A binder for MobB, the bacterial molybdopterin-guanine dinucleotide biosynthesis protein B, faces a problem of mixed chemistry. The site consists mostly of loops, with lysines and arginine on one side, aspartates on the other, and histidines and hydrophobic side chains among them. A partner has to accommodate both charges while covering the nonpolar surface.

The target sequence is: MKPPIISIAGKSNAGKTTFVVKLITELTQRGYRIGSVKHTHHDIDLDQKGKDSWRHKQAGAKTTLLVTDQHIAMVKDDPRPDIEKMQSYLSDMDLILAEGFKRQPLPKIEIFRMDGPHDHPLFLDHPDLIALVTDTTLAPSVPVFGLNDIGSMATFVQKRYLNHP

The starting design, an 86-residue minibinder, is: DEVERYSFEIGGYVVDAVVKPSGRIVVLVYPADDDDDDDDDAVLFLYDADSNDPVSQYRADGNLDIDEIEAIAAQVLDLVEAERAQ

This is the structural model for those sequences.
């Protein structure tokens, strides 16, 4: 069974990373294996230039693994669609939390902070929205959580997407 | 869950349409050459099943020309109906 994927949407200054970290912490403490994915739109060095593994990759290796007793790090050329990659590499997780990926057809938790008198959450009327995290008084048809309501959010996610570990 | 999804590329934009069970249509429009990121431009329109005028619109941060984007979104309504008739 493929793990469910939930997109955490919101502006870059909405506190997405903080929220995702807290949610991973809470769900992990409850006994779940959480995979995480972050979208980045710019080329960054995923390995240090000049390291042995970097040199292997520059020489043409399509996949390079750095292996320790307890961990791996992988740099892999993979042009597949993002959801397919997530499902392929995180298939052993109970849940995948995807920071961003707002354009994907995934269930979305949107973080929305008041940022002006006329702004609304982007996904307010979108059927992929499953919950709103906000410090505003908005009352959409989906459950609403405050910015610090991590326990309640974790319970919501657990009831909807997860079985007892 | 019971939504119909369509995707088009028109005039340099990608247009993702979702038909809700109610018959309302949600149309998300974004530039075709942008990566999906937190702060990229996007506009979302909600349409009633029987109208080409949006019930509401929402904008991510950005400088998209709303009149141009609305015209593209309205054009997609006809394309969605054509796809659904097949």

All structures and binding outcomes here are computed, and none is measured.

At the outset, the binder's strands lie against target residues 120 to 128, while its aspartate-rich loop reaches toward the target's Lys16, Lys102 and Arg103. Each trial alters the current lead, which is initially this design.

With p.Tyr58Ser, does the binder become less sticky toward the target? No, it is predicted to become stickier, and this variant becomes the current lead. The tyrosine, on the binder's fifth strand, touches the target's His120, Leu122, Leu124 and Asp125 and hydrogen-bonds to the last. Serine keeps only Leu122. Lost contacts hardly explain a gain, though removing the ring may let the binder settle differently: its Asp34 now forms a salt bridge with target Lys102.

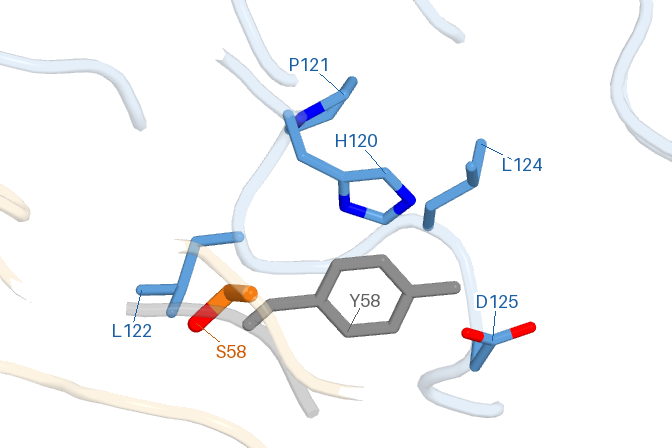
Close-up of p.Tyr58Ser near target His120, Leu122, Leu124 and Asp125, with the old side chain gray, the new one orange and target residues blue. These views use one predicted model apiece and draw its polar contacts as dashes; the discussion ignores those that don't recur across predictions.

Is p.Val26Gln + p.Arg59Leu an improvement over the current lead? No, the model makes it a step backward. On the third strand, Gln26 keeps valine's contact with target His126 and adds a hydrogen bond to the backbone of Leu124. On the fifth, Leu59 trades arginine's packing against target His118 and Asp119 for a backbone hydrogen bond to His118. The pose shifts and the acidic loop loses hydrogen bonds, but neither substitution can be blamed individually.

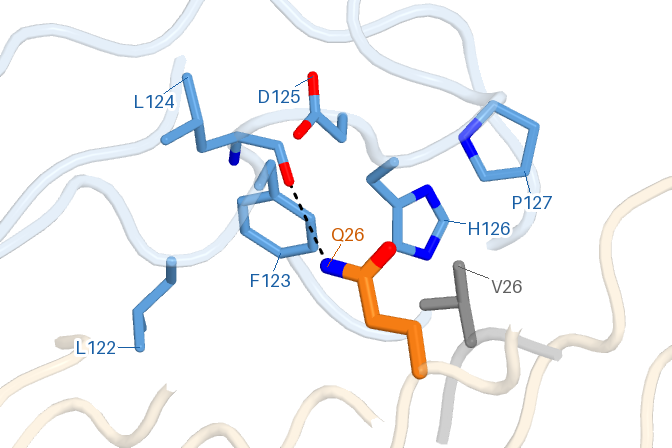
Close-up of p.Val26Gln with target Leu124, Asp125 and His126.

Does p.Asp35Pro make this a weaker binder? Yes, weaker by prediction. In the acidic loop, Asp35 hydrogen-bonds to the target's His39 and His41, whereas proline merely grazes Arg103. Proline lacks both a carboxylate and a backbone NH, and its rigidity may also disturb binder Asp36, which loses its salt bridge to target Arg103.

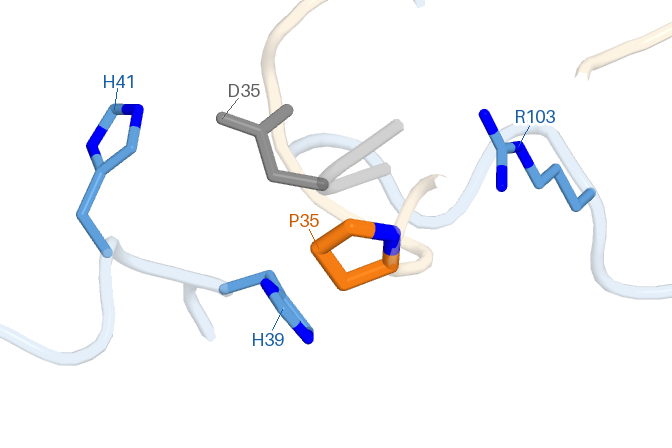
Close-up of p.Asp35Pro with target His39, His41 and Arg103.

Consider p.Asp39Leu. Does it raise, lower or preserve binding? It roughly preserves predicted binding, so the current lead stays. This loop aspartate touches the target's Gly10, Lys11 and Leu122, uncomfortably near the like charge of Glu110. Leucine removes that repulsion, keeps the backbone-to-backbone hydrogen bond with Gly10 and extends its packing to Ala9, Lys102, Glu110 and Phe123. Giving up a side-chain hydrogen bond to Gly10 may offset those gains.

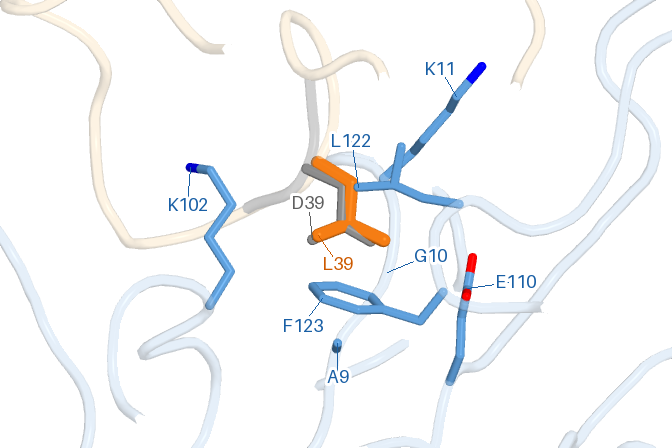
Close-up of p.Asp39Leu among target Gly10, Lys11, Glu110, Leu122 and Phe123.

If the p.Val18Trp variant were made, would it lose its grip? Yes, its modelled grip would loosen drastically. Val18, on the second strand, rests against target Pro127. With tryptophan, no reliable arrangement of the complex emerges, so there are no new contacts to read. Plausibly the large ring cannot fit where valine does.

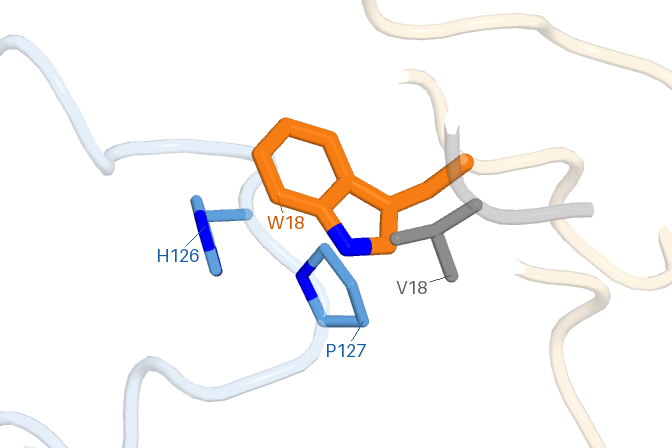
Close-up of p.Val18Trp with target His126 and Pro127.

Is p.Asp36Trp + p.Asp37Glu worse at binding than the current lead? Yes, it is predicted to be worse. In the loop, Asp36 hydrogen-bonds to the backbone of target Phe101, Lys102 and Arg103 and pairs with the arginine's charge. Tryptophan only leans against Lys102 and Arg103. Glu37 retains the hydrogen bond to target His41 but leaves His39. The lost polar network is a likely cost, although the two changes are not separated.

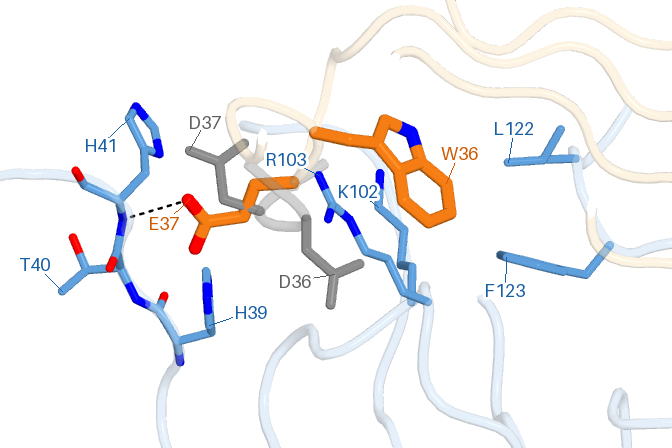
Close-up of p.Asp36Trp + p.Asp37Glu near target His39, His41, Lys102 and Arg103, with the old binder laid onto the new pose.

With p.Ala32Pro + p.Asp40Glu, does the binder become less sticky? Yes, less sticky in the prediction. Both positions lie in the loop. Ala32 only brushes target Arg103, and proline makes no lasting contact. Asp40 hydrogen-bonds to the side chain and backbone of target Ser12, while the longer glutamate abandons these for a backbone hydrogen bond to Lys102. The pose shifts, and either substitution could be responsible.

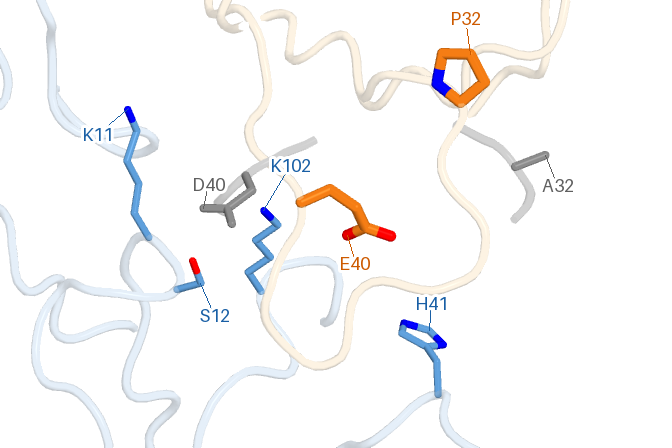
Close-up of p.Ala32Pro + p.Asp40Glu with target Lys11, Ser12 and Lys102.

Is p.Leu28Gln + p.Asp39Leu + p.Leu44Ala an improvement over the current lead? Yes, a predicted improvement, and all three are carried forward. Position 28, on the third strand, moves from target Leu122 to Phe123. Ala44, on the fourth, keeps Leu122 but lets go of His126. Leu39 again nestles between the target's Gly10, Glu110 and Leu122, and binder Asp16 gains a salt bridge to target Arg103. Since Leu39 alone makes little difference, the gain presumably needs at least one companion, perhaps to make room around Leu122.

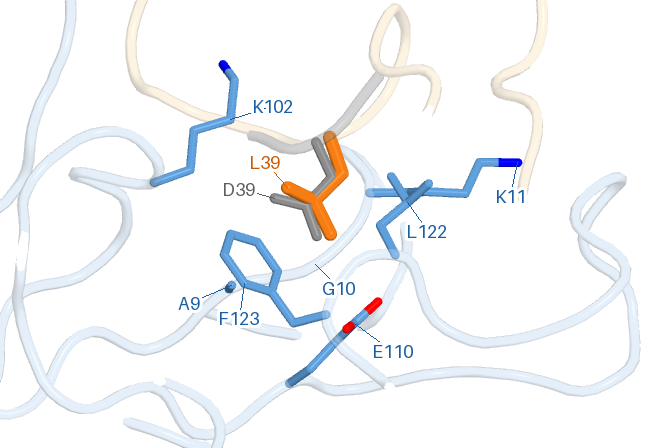
Close-up of p.Asp39Leu among target Ala9, Gly10, Lys102, Glu110 and Leu122.

Does p.Asp61Ser make this a weaker binder? No, predicted binding is essentially unchanged, and the substitution is not kept. Asp61, in a loop after the fifth strand, forms a salt bridge with target Lys11 and touches Pro117. Serine scarcely reaches Lys11. The ion pair seems dispensable, as often happens when water competes for the charges.

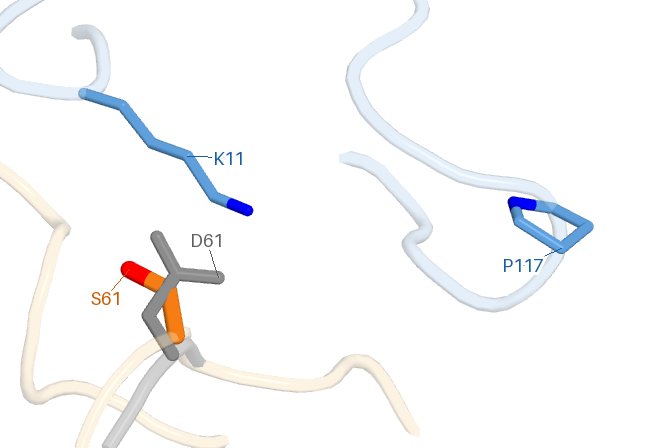
Close-up of p.Asp61Ser with target Lys11 and Pro117.

Consider p.Ala42Gly. Does it raise, lower or preserve binding? It raises computed binding, giving a new current lead. Ala42, at the end of the acidic loop, presses on target Leu122, which glycine hardly touches. Meanwhile binder Gln28 gains contact with target His126, and binder Asp37 hydrogen-bonds to target His39. Removing the methyl group may give the loop space or flexibility to seat itself.

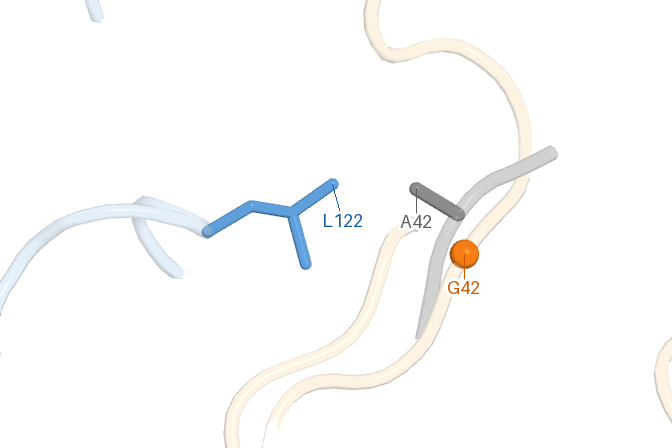
Close-up of p.Ala42Gly beside target Leu122.

If the p.Gln28Trp variant were made, would it lose its grip? Yes, its grip is expected to loosen. Gln28 now hydrogen-bonds to the backbone of target Leu122 and lies against Phe123 and His126. Tryptophan touches Lys102, Leu122 and Phe123 but gives up the hydrogen bond and His126. Binder Asp36 also loses hydrogen bonds, suggesting that bulk here unsettles the loop.

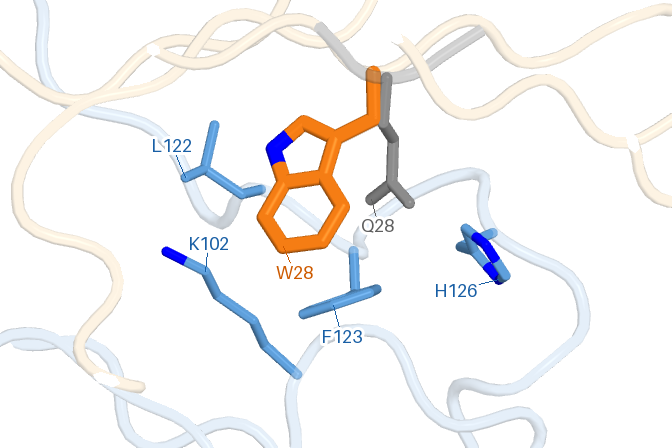
Close-up of p.Gln28Trp with target Lys102, Leu122, Phe123 and His126.

Is p.Val43Arg worse at binding than the current lead? Yes, the model finds it worse. Either side chain at this fourth-strand position only skims target Leu122, so direct contacts explain little. The effect may be indirect, since binder Ser58 and Arg59 both lose hydrogen bonds to target His120.

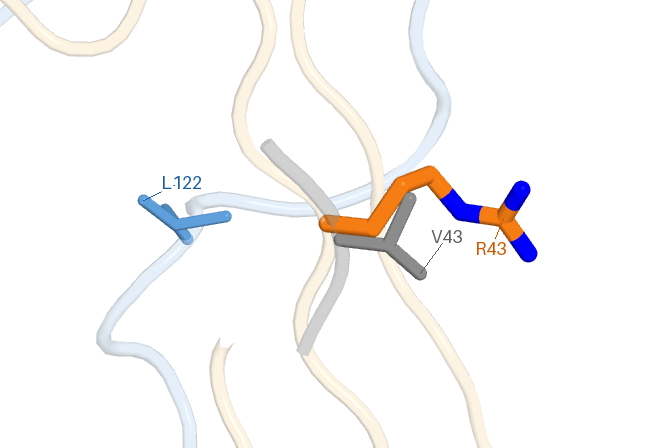
Close-up of p.Val43Arg beside target Leu122.

With p.Ser58Asp + p.Arg59Lys, does the binder become less sticky? Yes, it is predicted to be far less sticky. Ser58 hydrogen-bonds to target His120 and the backbone of Pro121, while Arg59 pairs backbone to backbone with His120. All three bonds disappear. Asp58 instead forms a salt bridge with target Lys11, and Lys59 rests on Asp119. Together the changes appear to pull the fifth strand from its partners, with the new ion pair poor compensation.

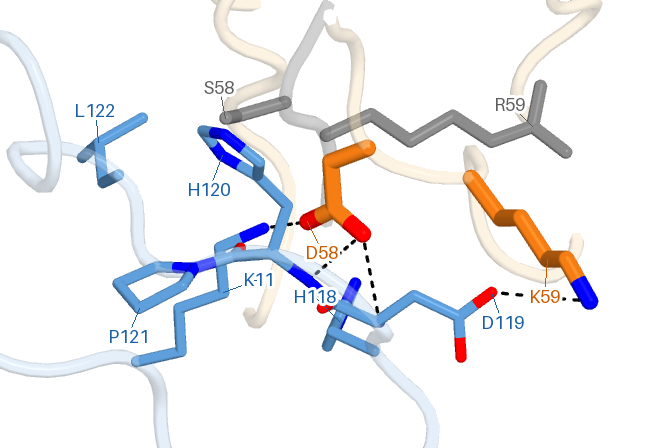
Close-up of p.Ser58Asp + p.Arg59Lys with target Lys11, Asp119, His120 and Pro121.

Is p.Lys20Leu + p.Tyr30Ile + p.Arg59Gln an improvement over the current lead? No, it is a large predicted step backward. On the second strand, Leu20 still touches target Pro127 but cannot make lysine's hydrogen bond to the Asp125 backbone. On the third, Ile30 meets target Lys102 and Arg103, as tyrosine does. Gln59 exchanges target His118 and the His120 backbone bond for Asp119. Lost hydrogen bonds may matter, but the damage cannot be assigned to one substitution.

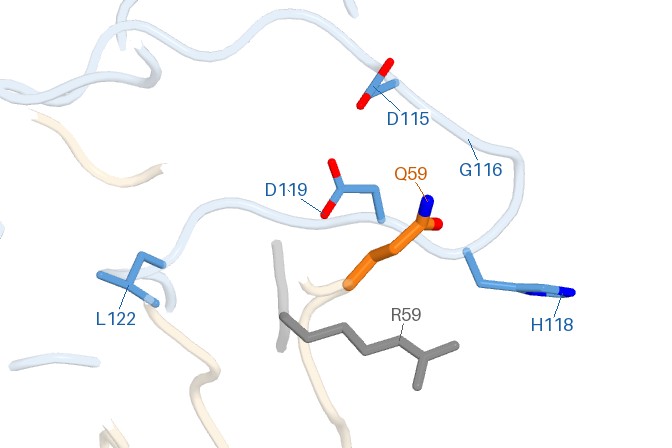
Close-up of p.Arg59Gln with target His118 and Asp119.

Does p.Asp40Ser make this a weaker binder? Yes, weaker in the model. Serine keeps the contact with target Lys11 but loses both hydrogen bonds to Ser12. Glutamate, in its earlier pairing, also loses them, which suggests that this loop position needs both the carboxylate and the particular reach of aspartate.

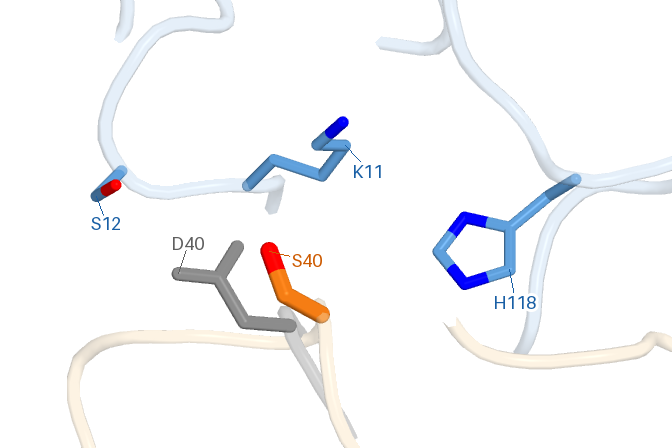
Close-up of p.Asp40Ser with target Lys11 and Ser12.

Consider p.Tyr30Trp + p.Ser56Arg. Does it raise, lower or preserve binding? It raises predicted binding, and the pair joins the current lead. Trp30 keeps tyrosine's contacts with target Lys102 and Arg103 and also reaches Leu122. On the fifth strand, Arg56 replaces serine's hydrogen bond to target Asp125 with a salt bridge and lies along His120 and Leu124. A broad ring suits basic side chains, and arginine suits an acid, though their separate contributions are unknown.

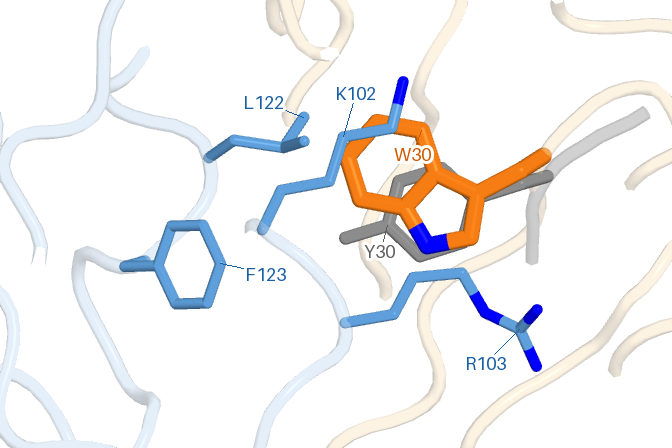
Close-up of p.Tyr30Trp with target Lys102, Arg103 and Leu122.

If the p.Gly42Gln variant were made, would it lose its grip? Yes, its predicted grip would loosen, so glycine stays. Glutamine restores packing against target Leu122, but binder Trp30 loses that same partner, and binder Asp36 loses a backbone hydrogen bond to target Lys102. With alanine also trailing glycine, a side chain here seems to get in the way.

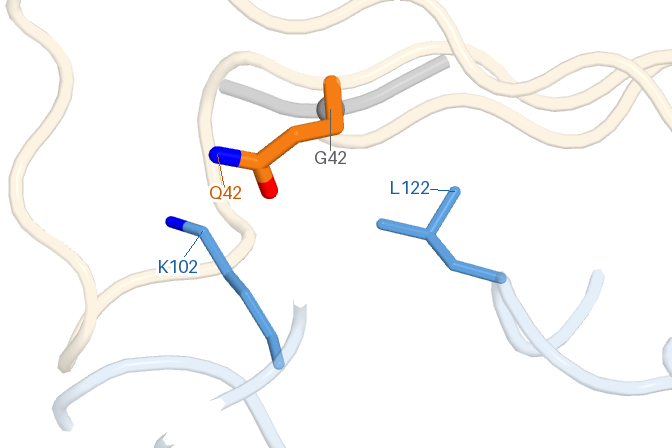
Close-up of p.Gly42Gln with target Lys102 and Leu122.

The best design overall carries p.Leu28Gln + p.Tyr30Trp + p.Asp39Leu + p.Ala42Gly + p.Leu44Ala + p.Ser56Arg + p.Tyr58Ser. It is predicted to bind far better than the starting design, with a confidently modelled interface.

Its sequence is: DEVERYSFEIGGYVVDAVVKPSGRIVVQVWPADDDDDDLDDGVAFLYDADSNDPVRQSRADGNLDIDEIEAIAAQVLDLVEAERAQ

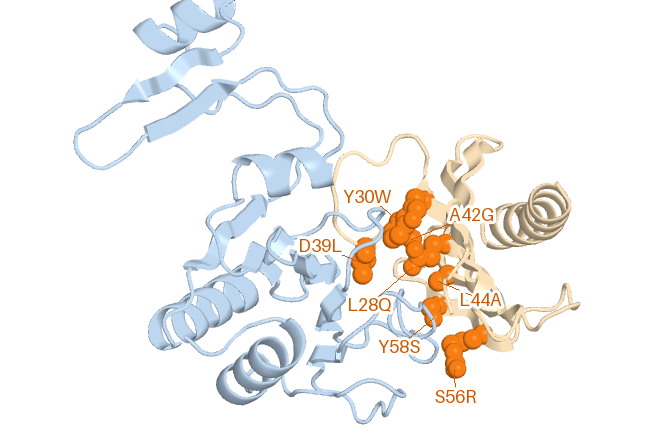
The whole final complex, with the target pale blue, the binder pale orange and side chains that differ from the start as orange spheres.

The predictions favor a binder that surrounds target Leu122 without crowding it. That means glycine at binder position 42 and a small serine at 58, along with the combination of Gln28, Leu39 and Ala44, which supplies a backbone hydrogen bond and nonpolar packing. They also favor, as a pair, Trp30 against the target's Lys102 and Arg103 and Arg56 against its Asp125.

On the basic side, the models favor keeping the binder's loop aspartates, particularly Asp35 by target His41 and Asp40 on target Ser12. At the other end, compact binder Val18 suits target Pro127. Binder Lys20, Asp36 and Arg59 are sensible to retain, although they are only replaced alongside other changes, while the salt bridge from binder Asp61 appears optional. The predictions argue against tryptophan at binder positions 18 or 28, proline at 35, arginine at 43 and glutamine at 42, and they repeatedly disfavor variants that give up hydrogen bonds to the target's Ser12 or His120.